Biochemist: The target is a DUF3024 domain-containing protein from Aliivibrio: MAFSEFELKRYGKVIEDFLVVHRPPIELRVQVDISYRIDGQSIEIFELRPVWNDPTKITECSIAKATYVKSKNEWKIYWMKSDFKWHSYEPVQSVKELSSFTETVAADEYSCFWG

The starting nanobody, numbered sequentially along its chain, is: DVQLVESGGGLVQAGGSLRVSCAASGRSFSKYSFGWFRQAPGKEREFVAAIRAKSGDPYYADSVKGRFTISRDSAKNTVYLQMNSLKPEDTAVYYCAAAKGWPAGTLYTGGGYAYWGQGTQVTVSS

Here is the predicted structure of the unmutated complex.
Amino acid sequence: MAFSEFELKRYGKVIEDFLVVHRPPIELRVQVDISYRIDGQSIEIFELRPVWNDPTKITECSIAKATYVKSKNEWKIYWMKSDFKWHSYEPVQSVKELSSFTETVAADEYSCFWG
Amino acid sequence: DVQLVESGGGLVQAGGSLRVSCAASGRSFSKYSFGWFRQAPGKEREFVAAIRAKSGDPYYADSVKGRFTISRDSAKNTVYLQMNSLKPEDTAVYYCAAAKGWPAGTLYTGGGYAYWGQGTQVTVSS
Repeated sequence: MAFSEFELKRYGKVIEDFLVVHRPPIELRVQVDISYRIDGQSIEIFELRPVWNDPTKITECSIAKATYVKSKNEWKIYWMKSDFKWHSYEPVQSVKELSSFTETVAADEYSCFWG
Repeated sequence: DVQLVESGGGLVQAGGSLRVSCAASGRSFSKYSFGWFRQAPGKEREFVAAIRAKSGDPYYADSVKGRFTISRDSAKNTVYLQMNSLKPEDTAVYYCAAAKGWPAGTLYTGGGYAYWGQGTQVTVSS
């Protein structure tokens, strides 16, 4: 089941507030930037990096994902490991609020998300 | 927590080279991103270079790009700034700083760094 239009606006604002604080300055964005997408009941944060030998091409590097679990009214947190697969974020496997997810990603207490 | 001690500053002639070092003590060196900042007398502290925790990707201010190289040696828990083609305007106290993670927007301004060294003076004579 996809999010309602109201939910999309609510959750989008949470992620946009995170981006206001954490996107690099404009002059650095040619080297690295941060964005997000909403897919089904999942919200994914990713980095944008230029392709090594073609700076006109951009690659997306997955960082963190939050998946809403309706039956428990909570968000499960995942991170992208070097095997390029989503793994449960063991230190904080779920949170009640999406803002807790963005705070967890920003703090990156165990150096899992950003890399 | 990590403690940072800079060394290797000194007096050097314009066009010369110098390497400053930042020894990090404490836990989990590999979990930190490191930055170099500098402050000249009467000026605001400015970003020089940063090195990302896990990937080791370097980032440079435009004023030093091509002349300075940031690196790290995990075996020695040390971060380096190799400064080549030095100019009098590079004269400053150079500070090492450390942060967990990589919230990119705050690393450029210094706001994302929780740990700072005491600084080492670099003086470039004309």

Structural biologist: Every structure and outcome here comes from computation, with nothing measured at the bench.

Biochemist: Is a mutant with lysine in place of Trp102 and threonine in place of Pro103 a stronger binder, weaker, or unchanged?

Structural biologist: Stronger, as predicted. In CDR3, Lys102 largely gives up tryptophan's packing against target Trp114. But where proline only grazed target His22, Thr103 hydrogen-bonds to it and rests against both it and Trp114. Binder Ala104 also settles against target Val32 and Ile34, although binder Lys54 loses a hydrogen bond. Neither substitution can take sole credit. This becomes the template, the design carried forward until another beats it.

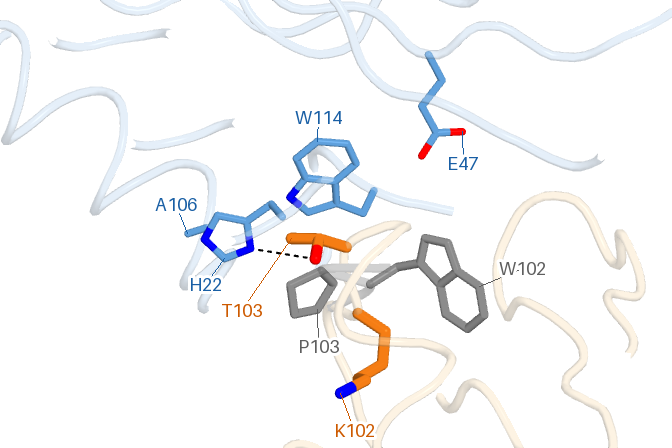
Lys102 and Thr103 near target His22 and Trp114, with old side chains gray, new ones orange and target residues blue. Only one of the repeated predictions is pictured each time, with dashes for its possible hydrogen bonds; the text counts only contacts that most of the models share.

Biochemist: Does asparagine in place of Gly105 raise, lower or preserve binding?

Structural biologist: It lowers predicted binding. This CDR3 glycine makes a backbone-to-backbone hydrogen bond with target His22. Asparagine trades that for packing against Arg23 and Pro24, and binder Thr103 loses its His22 bond too. A side chain here may unseat the loop.

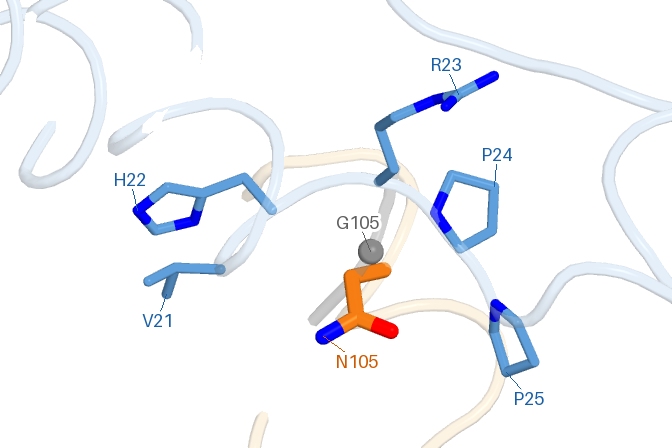
Asparagine in place of Gly105, beside target His22, Arg23 and Pro24.

Biochemist: True or false: threonine in place of Ser55 costs some binding.

Structural biologist: True, in the prediction. Ser55, in CDR2, hydrogen-bonds to the backbone of target Gly115 through both backbone and side chain. Threonine loses both bonds and merely brushes target Arg49, perhaps because its extra methyl fits poorly.

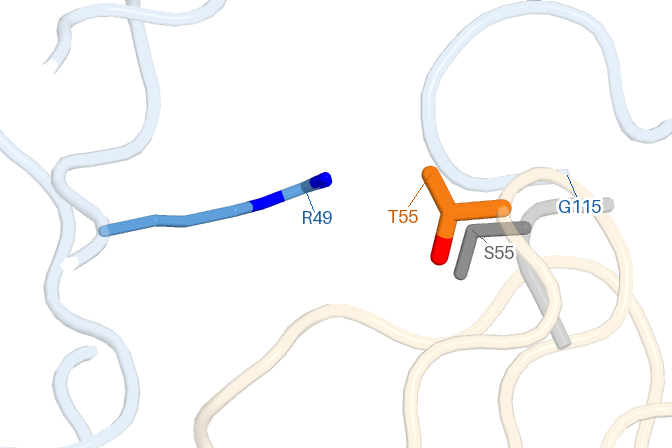
Threonine in place of Ser55, with target Arg49 and Gly115.

Biochemist: Is aspartate in place of Arg52, with arginine in place of Tyr108, beneficial, detrimental or neutral?

Structural biologist: Highly detrimental to predicted binding. In the template, CDR2's Arg52 forms a salt bridge with target Glu47, while CDR3's Tyr108 lies against target Pro24 and Leu28. The mutant cannot be placed reliably, so repulsion between aspartate and Glu47 is only a plausible contributor.

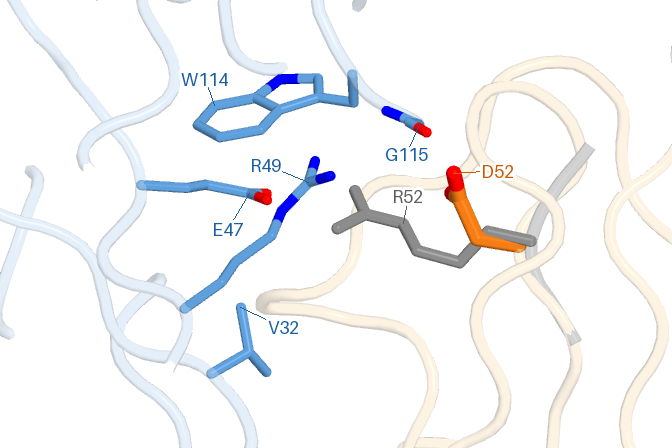
Aspartate in place of Arg52, overlaid on the template's pose near target Glu47 and Arg49.

Biochemist: And lysine in place of Arg52 with tryptophan in place of Tyr108: stronger, weaker or unchanged?

Structural biologist: Predicted to be much weaker, with no trustworthy pose. Positive charge and aromatic character are both retained, which suggests that shape matters at one or both sites.

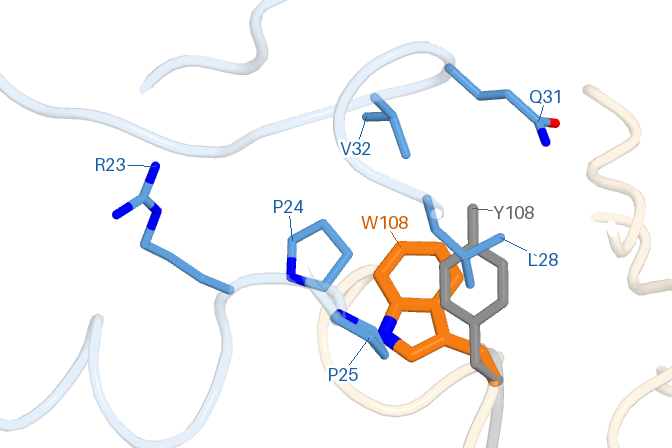
Tryptophan in place of Tyr108, with target Pro24, Pro25 and Leu28.

Biochemist: What happens to binding with glutamine in place of Lys54 and histidine in place of Thr103?

Structural biologist: It is expected to fall sharply. Lys54, in CDR2, normally hydrogen-bonds to the backbone of target Cys112, and Thr103 to target His22. Either link could be disrupted, but the mutant's placement is too uncertain to tell.

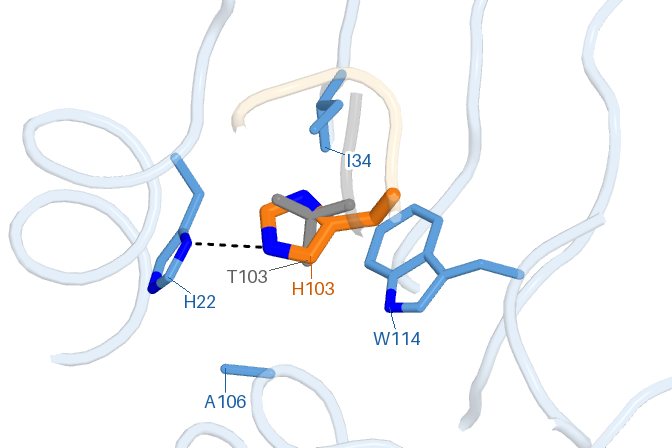
Histidine in place of Thr103, with target His22 and Trp114.

Biochemist: Would tyrosine in place of Lys102 cost any binding?

Structural biologist: Yes, a loss is predicted. Both residues only skim target Trp114, so the local contacts don't explain it. Elsewhere, binder Asp57 loses a salt bridge to target Arg49, which may contribute.

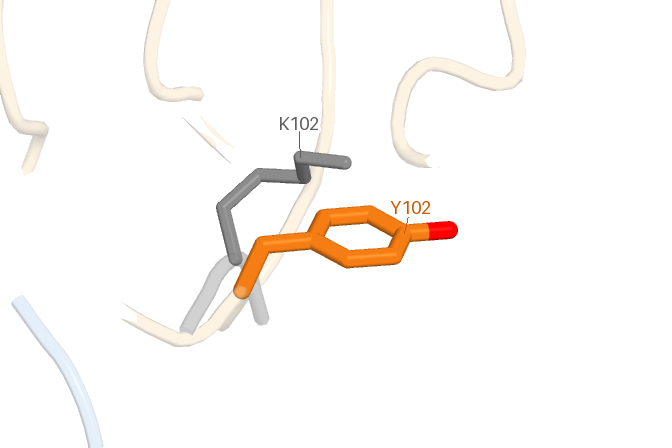
Tyrosine in place of Lys102, with no target residue near enough to show.

Biochemist: Which label suits valine in place of Lys54 plus glutamine in place of Thr103?

Structural biologist: Strongly detrimental, computationally, and no dependable pose emerges. Valine cannot make lysine's side-chain hydrogen bond, and glutamine may be too long for threonine's niche by target His22 and Trp114. Their effects cannot be separated.

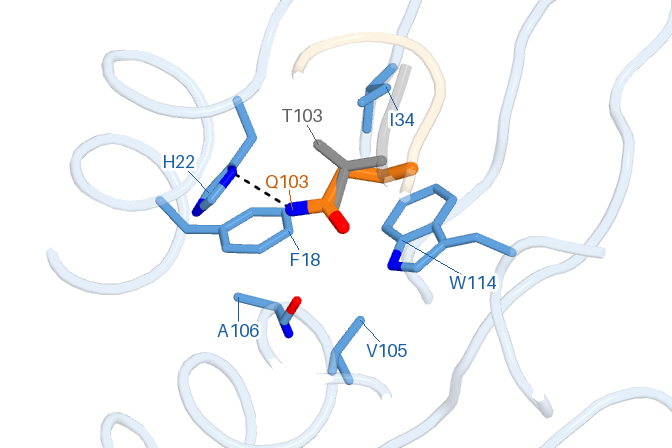
Glutamine in place of Thr103, with target His22, Ile34 and Trp114.

Biochemist: Does proline in place of Ala104 give a stronger binder, a weaker one, or no change?

Structural biologist: A stronger one, by prediction. This CDR3 alanine contacts target Val32 and Ile34. Proline keeps both and adds Pro24, Glu47 and Trp114. Its ring probably fills this largely nonpolar hollow better, and may stiffen the loop. This mutant is now the template.

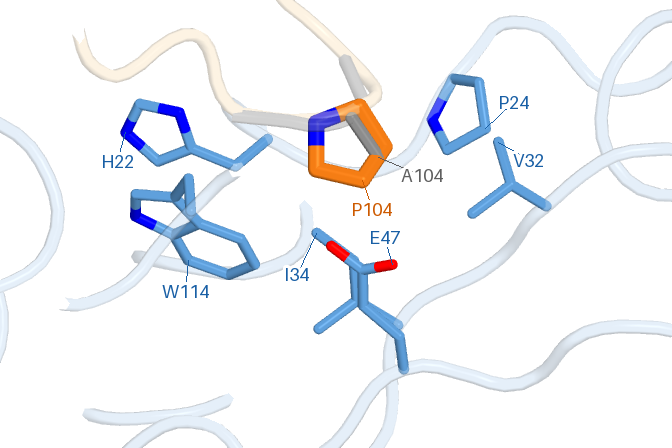
Proline in place of Ala104, among target Pro24, Val32, Ile34, Glu47 and Trp114.

Biochemist: Do arginine in place of Thr106 and histidine in place of Tyr108 raise, lower or preserve binding?

Structural biologist: They lower modelled binding. Like threonine, Arg106 in CDR3 hardly reaches the target. His108 keeps tyrosine's contacts with target Pro25 and Leu28 but loses Pro24. A more polar ring may suit that hydrophobic patch less well, though either substitution could be responsible.

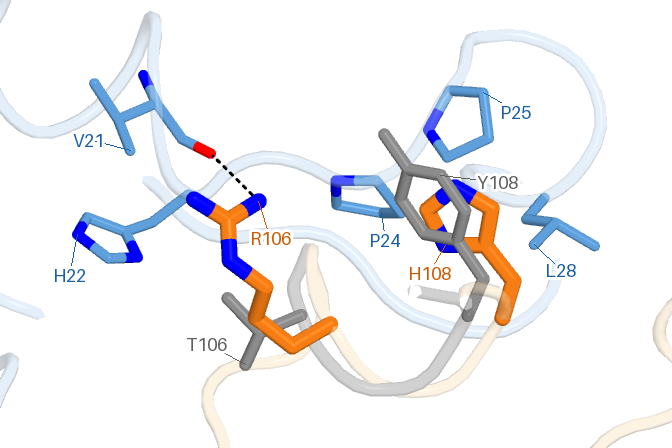
Arg106 and His108 replacing threonine and tyrosine, near target His22, Pro25 and Leu28.

Biochemist: True or false: leucine in place of both Arg52 and Thr103 sacrifices binding.

Structural biologist: True, and the predicted loss is large. The pose is unresolved, but leucine's side chain can supply neither the salt bridge to target Glu47 nor the hydrogen bond to His22, so lost polar pairing is a likely cause.

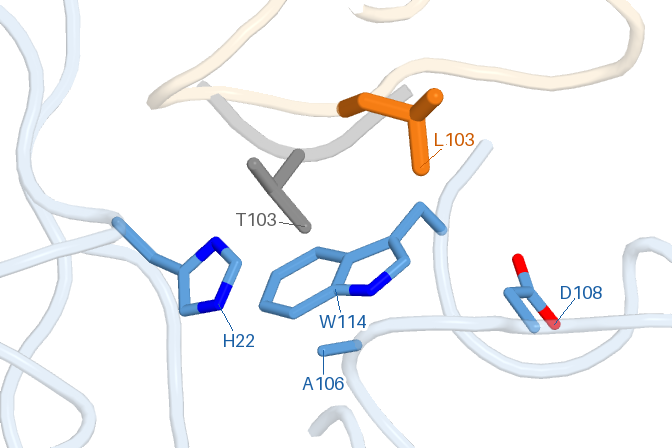
Leucine in place of Thr103, with target His22 and Trp114.

Biochemist: Is aspartate in place of Ser55 beneficial, detrimental or neutral?

Structural biologist: Detrimental to expected binding. Aspartate gains a salt bridge with target Arg49 but forfeits both bonds to Gly115. As with threonine, binder Arg52 also loses its packing there. Holding Gly115 seems worth more than the new charge pair.

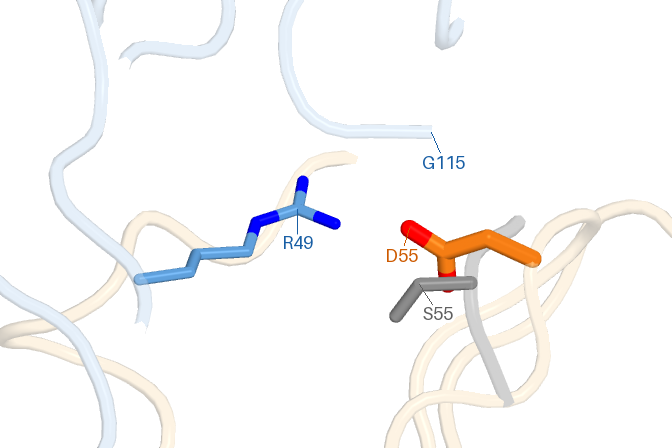
Aspartate in place of Ser55, with target Arg49 and Gly115.

Biochemist: How would you sort serine in place of Gly101 with isoleucine in place of Tyr108?

Structural biologist: As a stronger predicted binder. Gly101, in CDR3, makes only glancing contacts, whereas serine sits against target Asp108 and hydrogen-bonds to it. The binder's Ile108 retains nonpolar contact with target Pro25 and Leu28, though not Pro24. The new bond is an appealing explanation, but neither substitution appears alone. Both join the template.

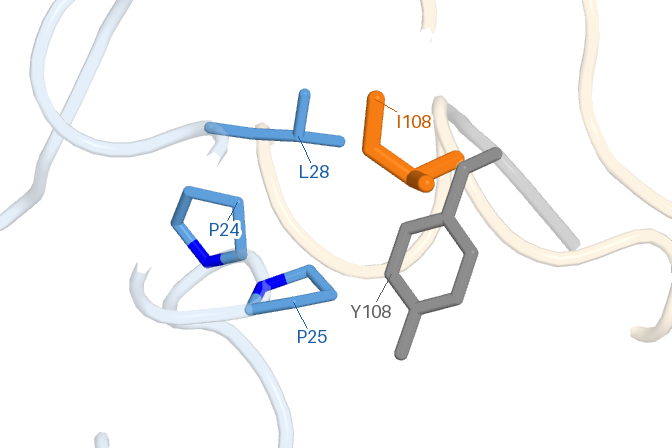
Isoleucine in place of Tyr108, beside target Pro24, Pro25 and Leu28.

Biochemist: Is binding raised, lowered or preserved by serine in place of Tyr59?

Structural biologist: Lowered, in the prediction. This CDR2 tyrosine lies against target Gln31 and Val32. Serine scarcely reaches them, and is presumably too small to replace the ring's surface.

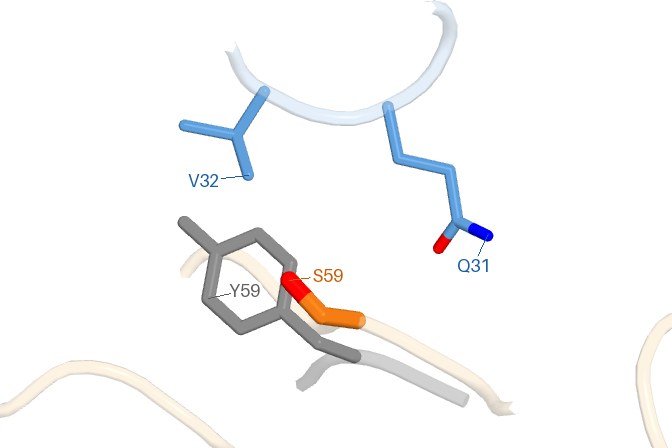
Serine in place of Tyr59, with target Gln31 and Val32.

Biochemist: Would arginine in place of Gly105 cost binding?

Structural biologist: It is predicted to. Arginine keeps the backbone bond with target His22 and adds hydrogen bonds to the backbones of Val20, Val21 and Arg23. However, binder Pro104 loses its packing with target Glu47, as does binder Asp62 with target Glu27. Like asparagine, it may gain local contacts at the expense of the wider fit.

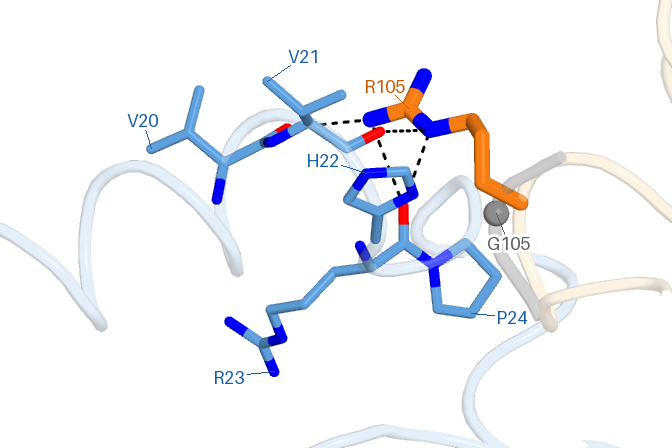
Arginine in place of Gly105, alongside target Val20 through Pro24.

Biochemist: What label goes with glycine in place of Arg52?

Structural biologist: Severely detrimental to computed binding. The salt bridge to target Glu47 disappears, along with most contact with Gly115. Removing a positive charge near target Arg49, which gains a hydrogen bond from binder Tyr59, apparently cannot compensate.

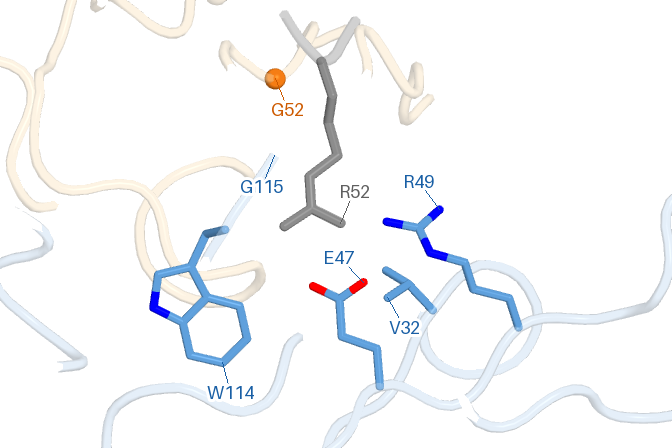
Glycine in place of Arg52, near target Glu47, Arg49 and Gly115.

Biochemist: And lysine in place of Arg52 on its own: stronger, weaker or unchanged?

Structural biologist: Weaker, as modelled, though less drastically than glycine. Lysine keeps the bridge to target Glu47 and bonds to Trp114's backbone, but no longer lies against Gly115. Binder Lys54 and Ser55 each lose a hydrogen bond, to target Ser111 and Gly115 respectively. Arginine's shape seems to matter alongside its charge.

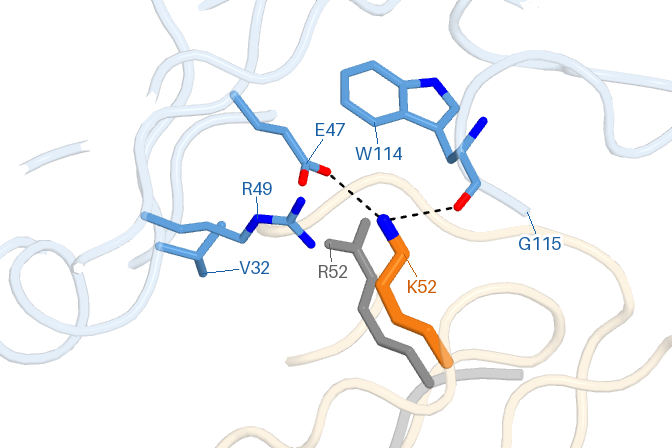
Lysine in place of Arg52, near target Glu47, Trp114 and Gly115.

Biochemist: Which design comes out best overall?

Structural biologist: The template carrying Ser101, Lys102, Thr103, Pro104 and Ile108, all in CDR3. It is predicted to bind far better than the starting nanobody, with a confidently modelled interface: DVQLVESGGGLVQAGGSLRVSCAASGRSFSKYSFGWFRQAPGKEREFVAAIRAKSGDPYYADSVKGRFTISRDSAKNTVYLQMNSLKPEDTAVYYCAAAKSKTPGTLITGGGYAYWGQGTQVTVSS

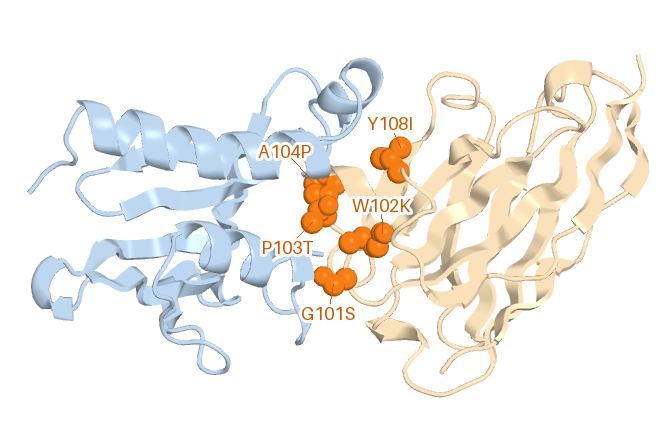
The final complex, with the target pale blue, the binder pale orange and the substituted side chains as orange spheres.

Biochemist: So what does this target want from a binder?

Structural biologist: In CDR2, the predictions favor arginine at 52 to pair with target Glu47, Lys54 and a small Ser55 to hydrogen-bond to the target backbone at Ser111, Cys112 and Gly115, and a broad tyrosine ring at 59 against target Gln31 and Val32.

In CDR3, they favor proline at 104 to fill the hollow by target Val32, Ile34 and Trp114, and glycine at 105 against the backbone of target His22. Small hydroxyl side chains at 101 and 103 reach target Asp108 and His22, and a nonpolar one at 108 covers target Pro25 and Leu28, although these three preferences, like that for Lys54, rest on paired substitutions.

They argue against replacing Arg52, even with lysine, enlarging Ser55 or Gly105, shrinking Tyr59, or putting tyrosine at 102. An added salt bridge or hydrogen bond appears to be a poor bargain when it displaces contacts already there.